# Engineering an antibody Fv against an AbrB/MazE/SpoVT domain

The target is an AbrB/MazE/SpoVT family DNA-binding domain-containing protein from Salipaludibacillus agaradhaerens. Its binding site combines a short strand, neighboring loops and helical segments, with both hydrophobic and charged side chains.

Target sequence: MENAHHLTLINTHLTCTFSRHQTVRLPYELRKKLPFLQRESVSVIFGDNQHEIKIVRPGPESYHNEMSVNKNGTIRIPSEIKKFMSIKEGDVLSIFLFHNHEGLVLYRC

Starting Fv: VH: EVQLVQSGAEVKKPGASVKVSCKASGYTFTSYAISWVRQAPGQRLEWMGYIRPGNGNTKYNEKFTGRVTITRDTSASTAYMELSSLRSEDTAVYYCAREKRLPMPSGSITLAYWGQGTLVTVSS VL: DIQMTQSPSSLSASVGDRVTITCRASQDIRNYVNWYQQKPGKAPKLLLYYSKLLQSGVPSRFSGSGSGTDYTLTISSLQPEDFATYFCQQMYSYPTTFGGGTKVEIK

Here is the predicted structure of the unmutated complex.
Amino acid sequence: MENAHHLTLINTHLTCTFSRHQTVRLPYELRKKLPFLQRESVSVIFGDNQHEIKIVRPGPESYHNEMSVNKNGTIRIPSEIKKFMSIKEGDVLSIFLFHNHEGLVLYRC
Amino acid sequence: EVQLVQSGAEVKKPGASVKVSCKASGYTFTSYAISWVRQAPGQRLEWMGYIRPGNGNTKYNEKFTGRVTITRDTSASTAYMELSSLRSEDTAVYYCAREKRLPMPSGSITLAYWGQGTLVTVSS
Amino acid sequence: DIQMTQSPSSLSASVGDRVTITCRASQDIRNYVNWYQQKPGKAPKLLLYYSKLLQSGVPSRFSGSGSGTDYTLTISSLQPEDFATYFCQQMYSYPTTFGGGTKVEIK
Repeated sequence: MENAHHLTLINTHLTCTFSRHQTVRLPYELRKKLPFLQRESVSVIFGDNQHEIKIVRPGPESYHNEMSVNKNGTIRIPSEIKKFMSIKEGDVLSIFLFHNHEGLVLYRC
Repeated sequence: EVQLVQSGAEVKKPGASVKVSCKASGYTFTSYAISWVRQAPGQRLEWMGYIRPGNGNTKYNEKFTGRVTITRDTSASTAYMELSSLRSEDTAVYYCAREKRLPMPSGSITLAYWGQGTLVTVSS
Repeated sequence: DIQMTQSPSSLSASVGDRVTITCRASQDIRNYVNWYQQKPGKAPKLLLYYSKLLQSGVPSRFSGSGSGTDYTLTISSLQPEDFATYFCQQMYSYPTTFGGGTKVEIK
């Protein structure tokens, strides 16, 4: 019954880069507009395919995939996602916003 | 080393109840959900539900709603599954299994660690 | 509920053979699929999760692929310890459901 993947996306025209430390840094202009990014942590989960990462508000049942959001907007990417997507240092990810503003999709072309 | 040790085999009459225990060790009991899965002879695995031991929250397969109750005792690091109003078709091996933590949406269940199984036989 | 249909239900193979087992979901499950091995009298053992990620301790001869509704488990060179029943599981929506299994037997 739980089906959490039918959201319209808005292209922010912003990007982030996958670092050698398995992190991405979200731009400040985006972070200041999104209440869920002003919490101490977010859930970083698999996207719908091997090109996508979802970053969403932590729910009651997603406690084990919570990642800290550093004050610079830096978020660590789980190793399972790196493996699944074969992401490497320097890869550029386009940032899409859920139309309800409760999540992001990071997309690698 | 993660271990799940289940209580022994049981023989029940129709209409009775059975309560199977699952004692966990080798990890922080309250940090991982435990599922109960059964397998009738020659049949596919069937998920019955889970418990999150830290807060006691449960989720059940609606197929078993009204008959299955999953509980835990955090001081004993033990989960329990009770199935009531037993019928002959409830004859199966009952497994407890602990989740693998993955960066997935709520409700995604991956079962990496399994108990040895408990045979429950329901016969007249 | 999402139904998982495995094929074949059984197969016979020799040591060294390449074995392919398929699982079809009744709807798109977006790689939310796990694979398990089960030997008689034993609990299932997780082999692959999220379609193609290898569980710790599982030999690299096991691999997974697929998308949408169709997923496969491949054993590149069958070993004597691989004779078992294999199950897929969808974890896309509640209730999680399993395939009927594929029994791999020695030829």

Residues marked HC or LC belong to the binder's heavy or light chain, numbered sequentially along each; other residues belong to the target. All structures and effects on binding are computed estimates, untested by experiment.

Initially, CDR-H3 lies against target I45, F46 and the region around E80, while CDR-L1 and CDR-L2 reach D48 and F84. Each variant is built on and compared with the current lead, beginning with this Fv.

## 1. LC R30S + LC K52F

The LC R30S + LC K52F mutant looks like a large step backward in predicted binding. In CDR-L1, LC R30 forms a salt bridge with D48 and a hydrogen bond to the H5 backbone. In CDR-L2, LC K52 hydrogen-bonds to Q50 and rests against F84. The mutations remove both positive charges, but the variant has no reliable modeled pose, so its contacts are unknown and the loss cannot be apportioned.

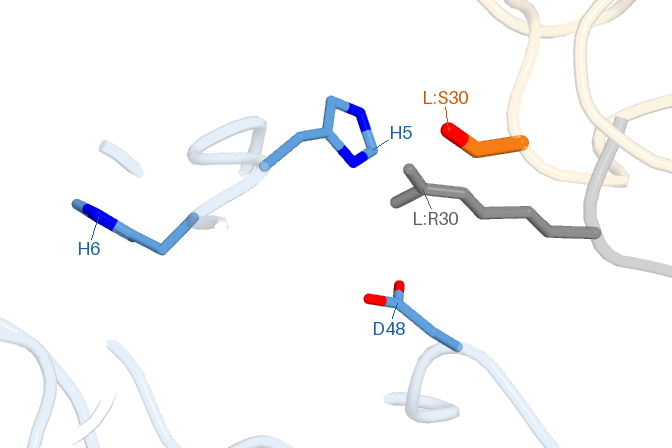
LC R30S near target H5, H6 and D48, with the old side chain gray, the new one orange and target residues blue. Only one of the repeated predictions is pictured each time, with dashes for its possible hydrogen bonds; the text counts only contacts that most of the models share.

## 2. LC Y49R

In this binder, LC Y49R does not appreciably alter predicted binding. The framework tyrosine lies against E80. Arginine makes a salt bridge there but also approaches the positive K83, so attraction and repulsion may cancel. HC R101 gains a hydrogen bond to Y63 without evident benefit, and the starting Fv remains the current lead.

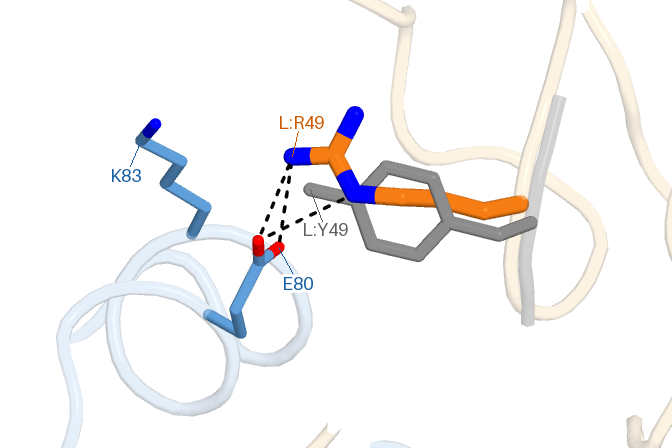
LC Y49R beside target E80 and K83.

## 3. HC R101K + LC N31H

Owing to HC R101K + LC N31H, the complex is predicted to strengthen. Lysine in CDR-H3 touches H64 as arginine does, and histidine in CDR-L1 keeps asparagine's contact with F84, while HC L102 loses contact with E80. A histidine ring may suit the aromatic F84 better than an amide, although neither mutation is isolated here. This variant becomes the current lead.

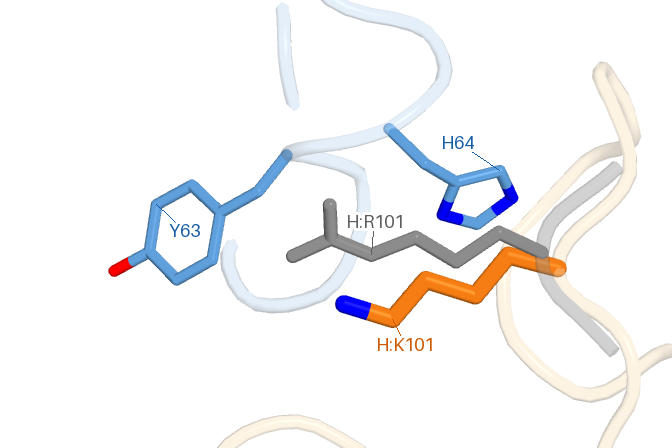
HC R101K beside target Y63 and H64.

## 4. HC P103F

In the presence of HC P103F, modeled binding appears greatly diminished. This CDR-H3 proline nestles among F46, P78, E80 and I81, and its backbone hydrogen-bonds to that of F46. Phenylalanine keeps all of this and also reaches N65 and M67, so lost contacts do not explain the result. The larger ring may crowd the site, or the loop may depend on proline's rigidity. Proline stays.

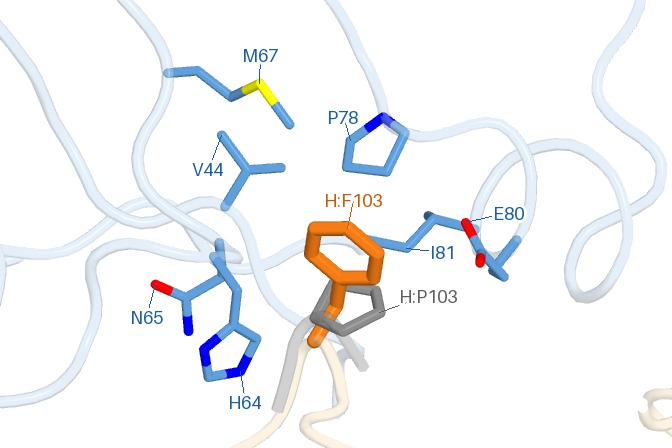
HC P103F among target residues including N65, M67, P78, E80 and I81.

## 5. LC H31F

The LC H31F mutant looks like an improvement in predicted binding. Both rings contact F84, but phenylalanine is more hydrophobic and plausibly makes the better partner for it. LC L53 also gains contact with E80, while LC Y50 gives up its hydrogen bond to the G47 backbone. The mutation is carried into the current lead.

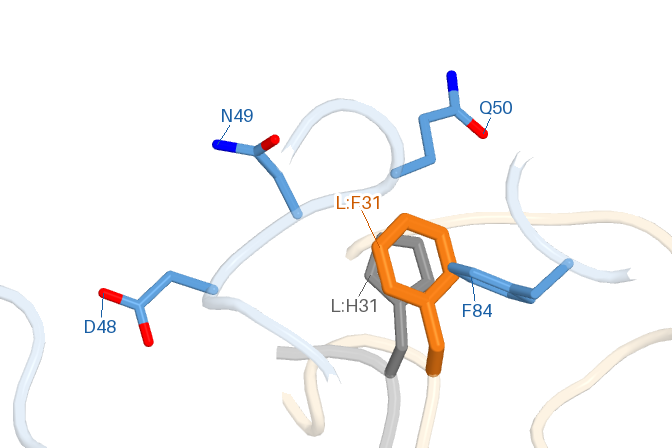
LC H31F near target D48, N49, Q50 and F84.

## 6. LC R30E + LC Y49R

In this binder, LC R30E + LC Y49R sharply reduces predicted binding. Glutamate replaces the salt bridge to D48 with two negative charges close together. LC R49 again pairs with E80 near K83, where the tyrosine now only grazes E80, and HC L102 loses its backbone hydrogen bond to H64. Because LC Y49R alone is neutral in variant 2, the charge reversal is the likelier cause. Neither mutation is kept.

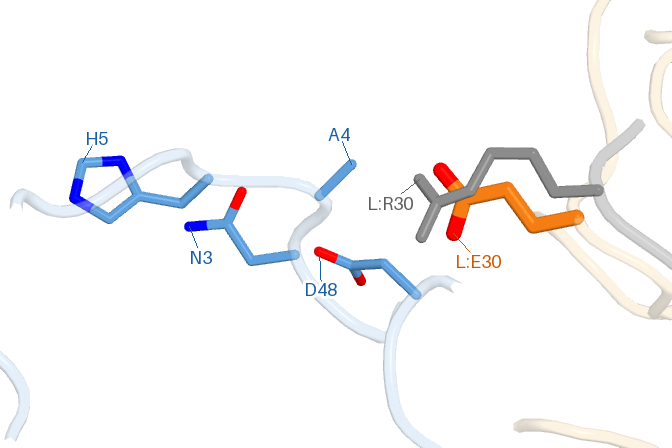
LC R30E near target N3, A4, H5 and D48.

## 7. HC S106T + LC Y92R

With HC S106T + LC Y92R, the complex is expected to hold much as before. Threonine in CDR-H3 preserves serine's contact with E61. In CDR-L3, tyrosine's hydrogen bond to N3 disappears, and arginine finds no stable partner. That bond may be worth little, although the two changes could offset each other. The current lead is unchanged.

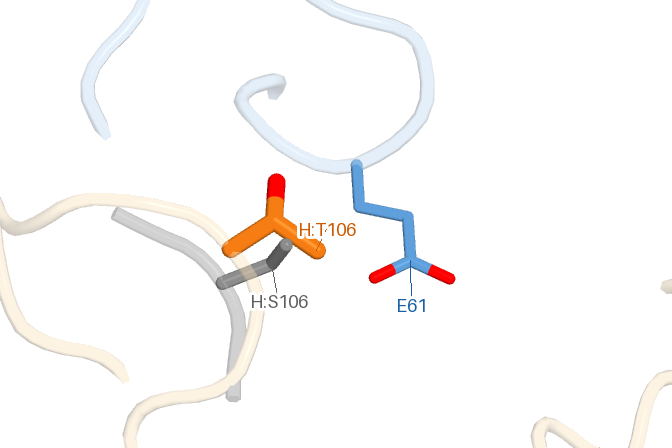
HC S106T beside target E61.

## 8. LC K52W

In the presence of LC K52W, predicted binding appears much weaker. Lysine lies along F84 and hydrogen-bonds to its backbone; tryptophan retains only the packing. The position seems to suit a slender, flexible side chain whose charged tip can reach a backbone carbonyl, something a rigid ring does poorly. Lysine is retained.

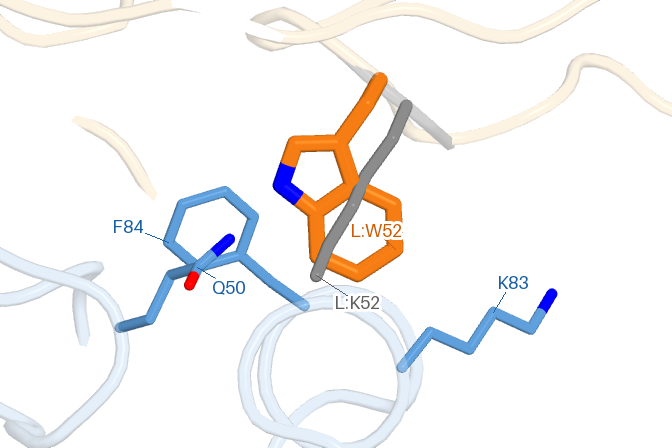
LC K52W near target Q50, K83 and F84.

## 9. HC L102M + HC S108Y + LC Y50L

The HC L102M + HC S108Y + LC Y50L mutant looks like a major setback in modeled binding. In CDR-H3, position 102 trades its backbone hydrogen bond to H64 for glancing contact with H64 and N65, and position 108 loses its faint contact with M1. In CDR-L2, leucine still meets F46 and F84, but without tyrosine's flat aromatic face. The pose shifts, and no single mutation can be blamed. All three are discarded.

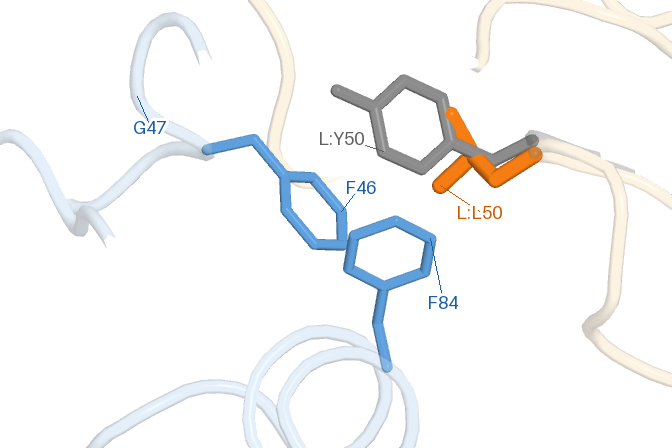
LC Y50L beside target F46, G47 and F84.

## 10. HC L102I + HC M104A + HC S108I

In this binder, HC L102I + HC M104A + HC S108I boosts predicted binding. These CDR-H3 mutations preserve the backbone hydrogen bonds from position 102 to H64 and from position 104 to N65, and position 108 still just brushes M1. Alanine gives up methionine's contact with F46, which LC L53 now reaches. The smaller side chain may let the loops settle more closely around F46, but the credit belongs to the set. All three enter the current lead.

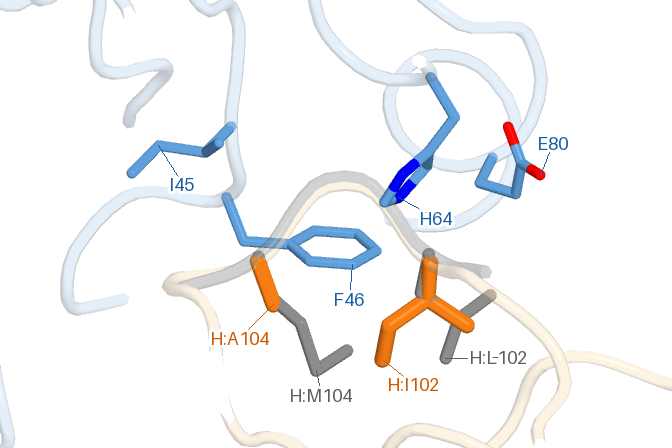
HC M104A and HC L102I near target I45, F46, H64 and E80.

## 11. HC A33P

With HC A33P, the complex stays about as stable as before in the model. Neither alanine nor proline at this CDR-H1 position has a persistent target contact, and any stiffening of the loop brings no evident gain. Alanine remains.

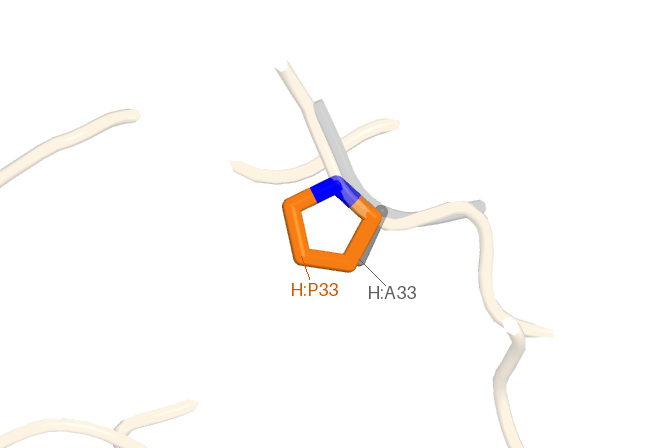
HC A33P, with no target residue close enough to be drawn.

## 12. HC I102Y + HC I108V

In the presence of HC I102Y + HC I108V, predicted binding appears diminished. Tyrosine contacts F46, but the backbone hydrogen bond to H64 is lost, and HC P105 exchanges I45 for M1 as its partner. Valine skims M1 just as isoleucine does. The bulky tyrosine is thus the likelier source of the CDR-H3 rearrangement, though it is not tested alone. The current lead stands.

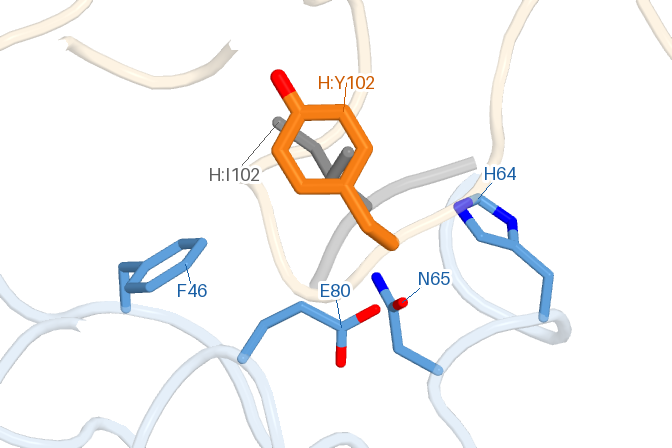
HC I102Y near target F46, H64, N65 and E80.

## 13. LC Y94L

The LC Y94L mutant looks essentially neutral for predicted binding. The CDR-L3 tyrosine rests against M1, whereas leucine makes no lasting target contact. Chain ends are often mobile, which may explain why touching the target's first residue is worth so little. The mutation is not adopted.

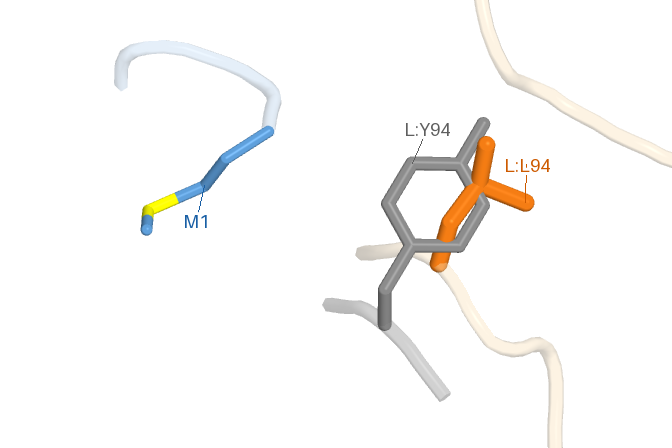
LC Y94L near target M1.

## 14. HC S106L + LC Y50V + LC K52R

In this binder, HC S106L + LC Y50V + LC K52R reduces predicted binding. Leucine loses serine's slight contact with E61. Valine still touches F46 and F84, and arginine reproduces lysine's packing on F84 and its hydrogen bonds to Q50 and the F84 backbone. The pose nevertheless shifts: LC F31 gains F46 and D48, LC Y32 gains F46, and LC L53 loses F46. As in variant 9, the shift accompanies loss of the LC Y50 ring, suggesting that it helps seat the binder. The variant is set aside.

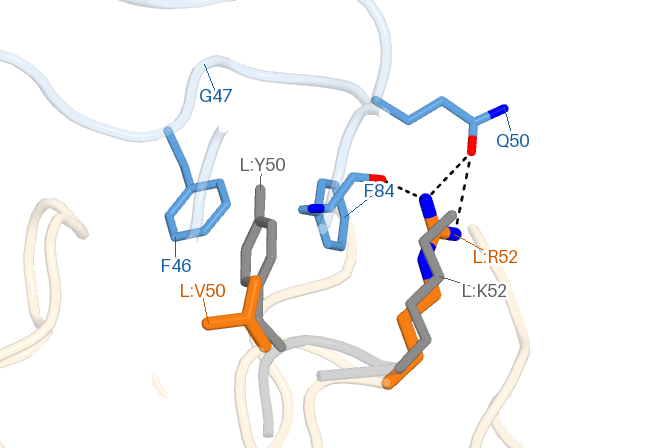
LC K52R and LC Y50V beside target F46, G47, Q50 and F84.

## 15. LC Q55E

After LC Q55E, the predicted strength of the complex is about the same. Neither side chain at this CDR-L2 position engages the target consistently. LC K52 loses its hydrogen bond to Q50, hinting that this bond matters less than the one to the F84 backbone. Glutamine is kept.

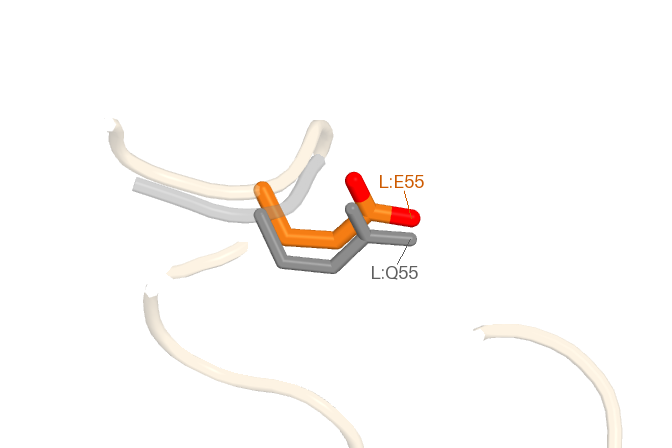
LC Q55E, with no target residue within drawing range.

## 16. HC I109Q

In the presence of HC I109Q, modeled binding appears unaffected. This CDR-H3 isoleucine only grazes M1, and glutamine has no regular contact with the target. The result again suggests that the target's N-terminus contributes little, and the current lead is retained.

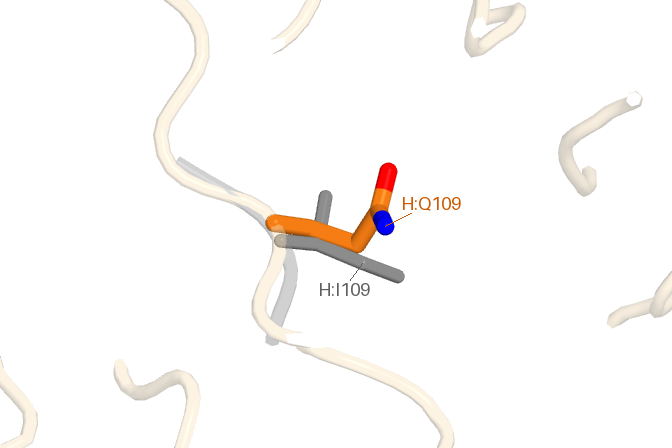
HC I109Q, with no target residue near enough to show.

## 17. HC I102T

The HC I102T mutant looks like a step backward in predicted binding. Threonine is branched like isoleucine but smaller and polar. The backbone hydrogen bond moves from H64 to N65 and HC P105 loses I45, although HC Y32 gains contact with H64 and HC A104 with F46. Variant 12 loses the same H64 and I45 contacts, so isoleucine may act by holding CDR-H3 in a favorable shape. It stays in place.

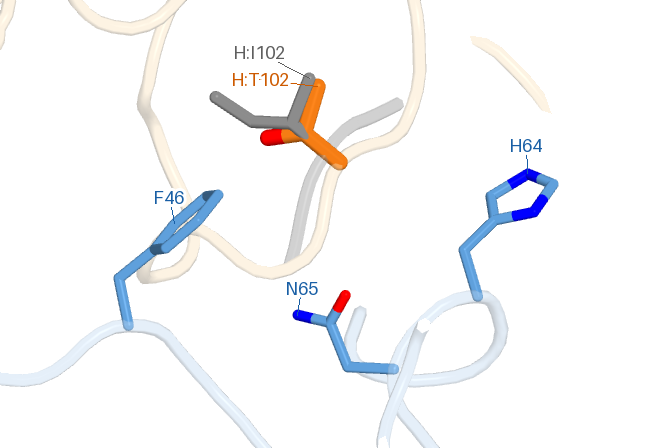
HC I102T near target F46, H64 and N65.

## 18. HC G107S + LC L53Q

In this binder, HC G107S + LC L53Q greatly reduces predicted binding. The CDR-L2 leucine fits against F46, E80, K83 and F84, whereas glutamine makes only marginal contact with F84. In CDR-H3, glycine's faint contact with M1 gives way to a hydrogen bond from serine to H64. The pose shifts, and LC K52 loses its bond to the F84 backbone. New hydrogen bonds from HC Y50 to E61, HC R52 to the P60 backbone and LC R30 to the H5 backbone do not compensate. Lost hydrophobic packing is a plausible cause, though replacing glycine may also strain CDR-H3. Neither mutation is kept.

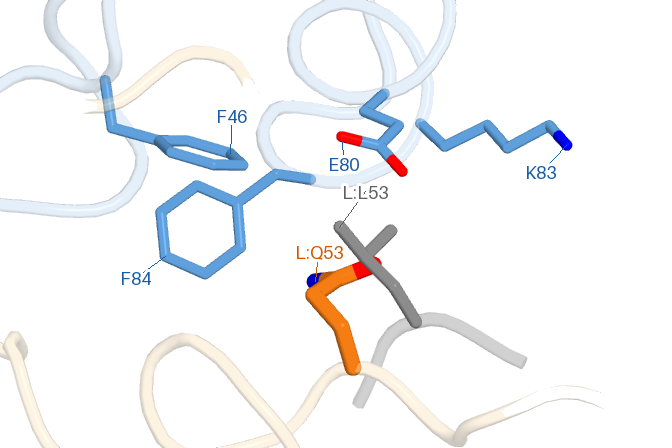
LC L53Q beside target F46, E80, K83 and F84.

## The resulting design

The best design overall is variant 10, which differs from the start by HC R101K + HC L102I + HC M104A + HC S108I + LC N31F. Its predicted binding is far better than that of the starting Fv, and its interface is modeled with confidence.

Final Fv: VH: EVQLVQSGAEVKKPGASVKVSCKASGYTFTSYAISWVRQAPGQRLEWMGYIRPGNGNTKYNEKFTGRVTITRDTSASTAYMELSSLRSEDTAVYYCAREKKIPAPSGIITLAYWGQGTLVTVSS VL: DIQMTQSPSSLSASVGDRVTITCRASQDIRFYVNWYQQKPGKAPKLLLYYSKLLQSGVPSRFSGSGSGTDYTLTISSLQPEDFATYFCQQMYSYPTTFGGGTKVEIK

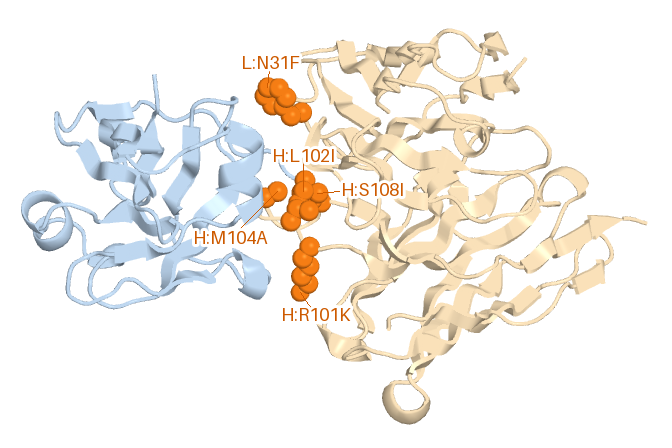
The final complex, with the target pale blue, the binder pale orange and side chains that differ from the start as orange spheres.

## What this target wants from a binder

The predictions favor hydrophobic coverage of target F46 and F84. LC Y50 and LC L53 contact both, and LC F31 lies against F84, N49 and Q50. Phenylalanine at LC 31 is supported by a single mutation, while the case for an aromatic ring at LC 50 and an aliphatic side chain at LC 53 rests on combined mutations.

In CDR-H3, they favor a compact loop that makes backbone hydrogen bonds to F46, H64 and N65. That means proline at HC 103 and a medium-sized hydrophobic residue such as isoleucine at HC 102, with HC P105 against I45. HC K101, HC A104 and HC I108 belong to favored combinations but are not assessed individually.

Around this center, the models favor positive side chains: LC R30 for D48 and LC K52 for the F84 backbone. HC R52 also pairs with E61, though it is never varied. Changes at HC 33, LC 55 and positions facing the target's N-terminus offer little on their own.

The predictions argue against a negative charge facing D48, bulky aromatics at HC 102, HC 103 or LC 52, and polar replacements at HC 102 or, less certainly, LC 53. Extra contacts bring no predicted gain in the variants that also shift the pose or displace CDR-H3.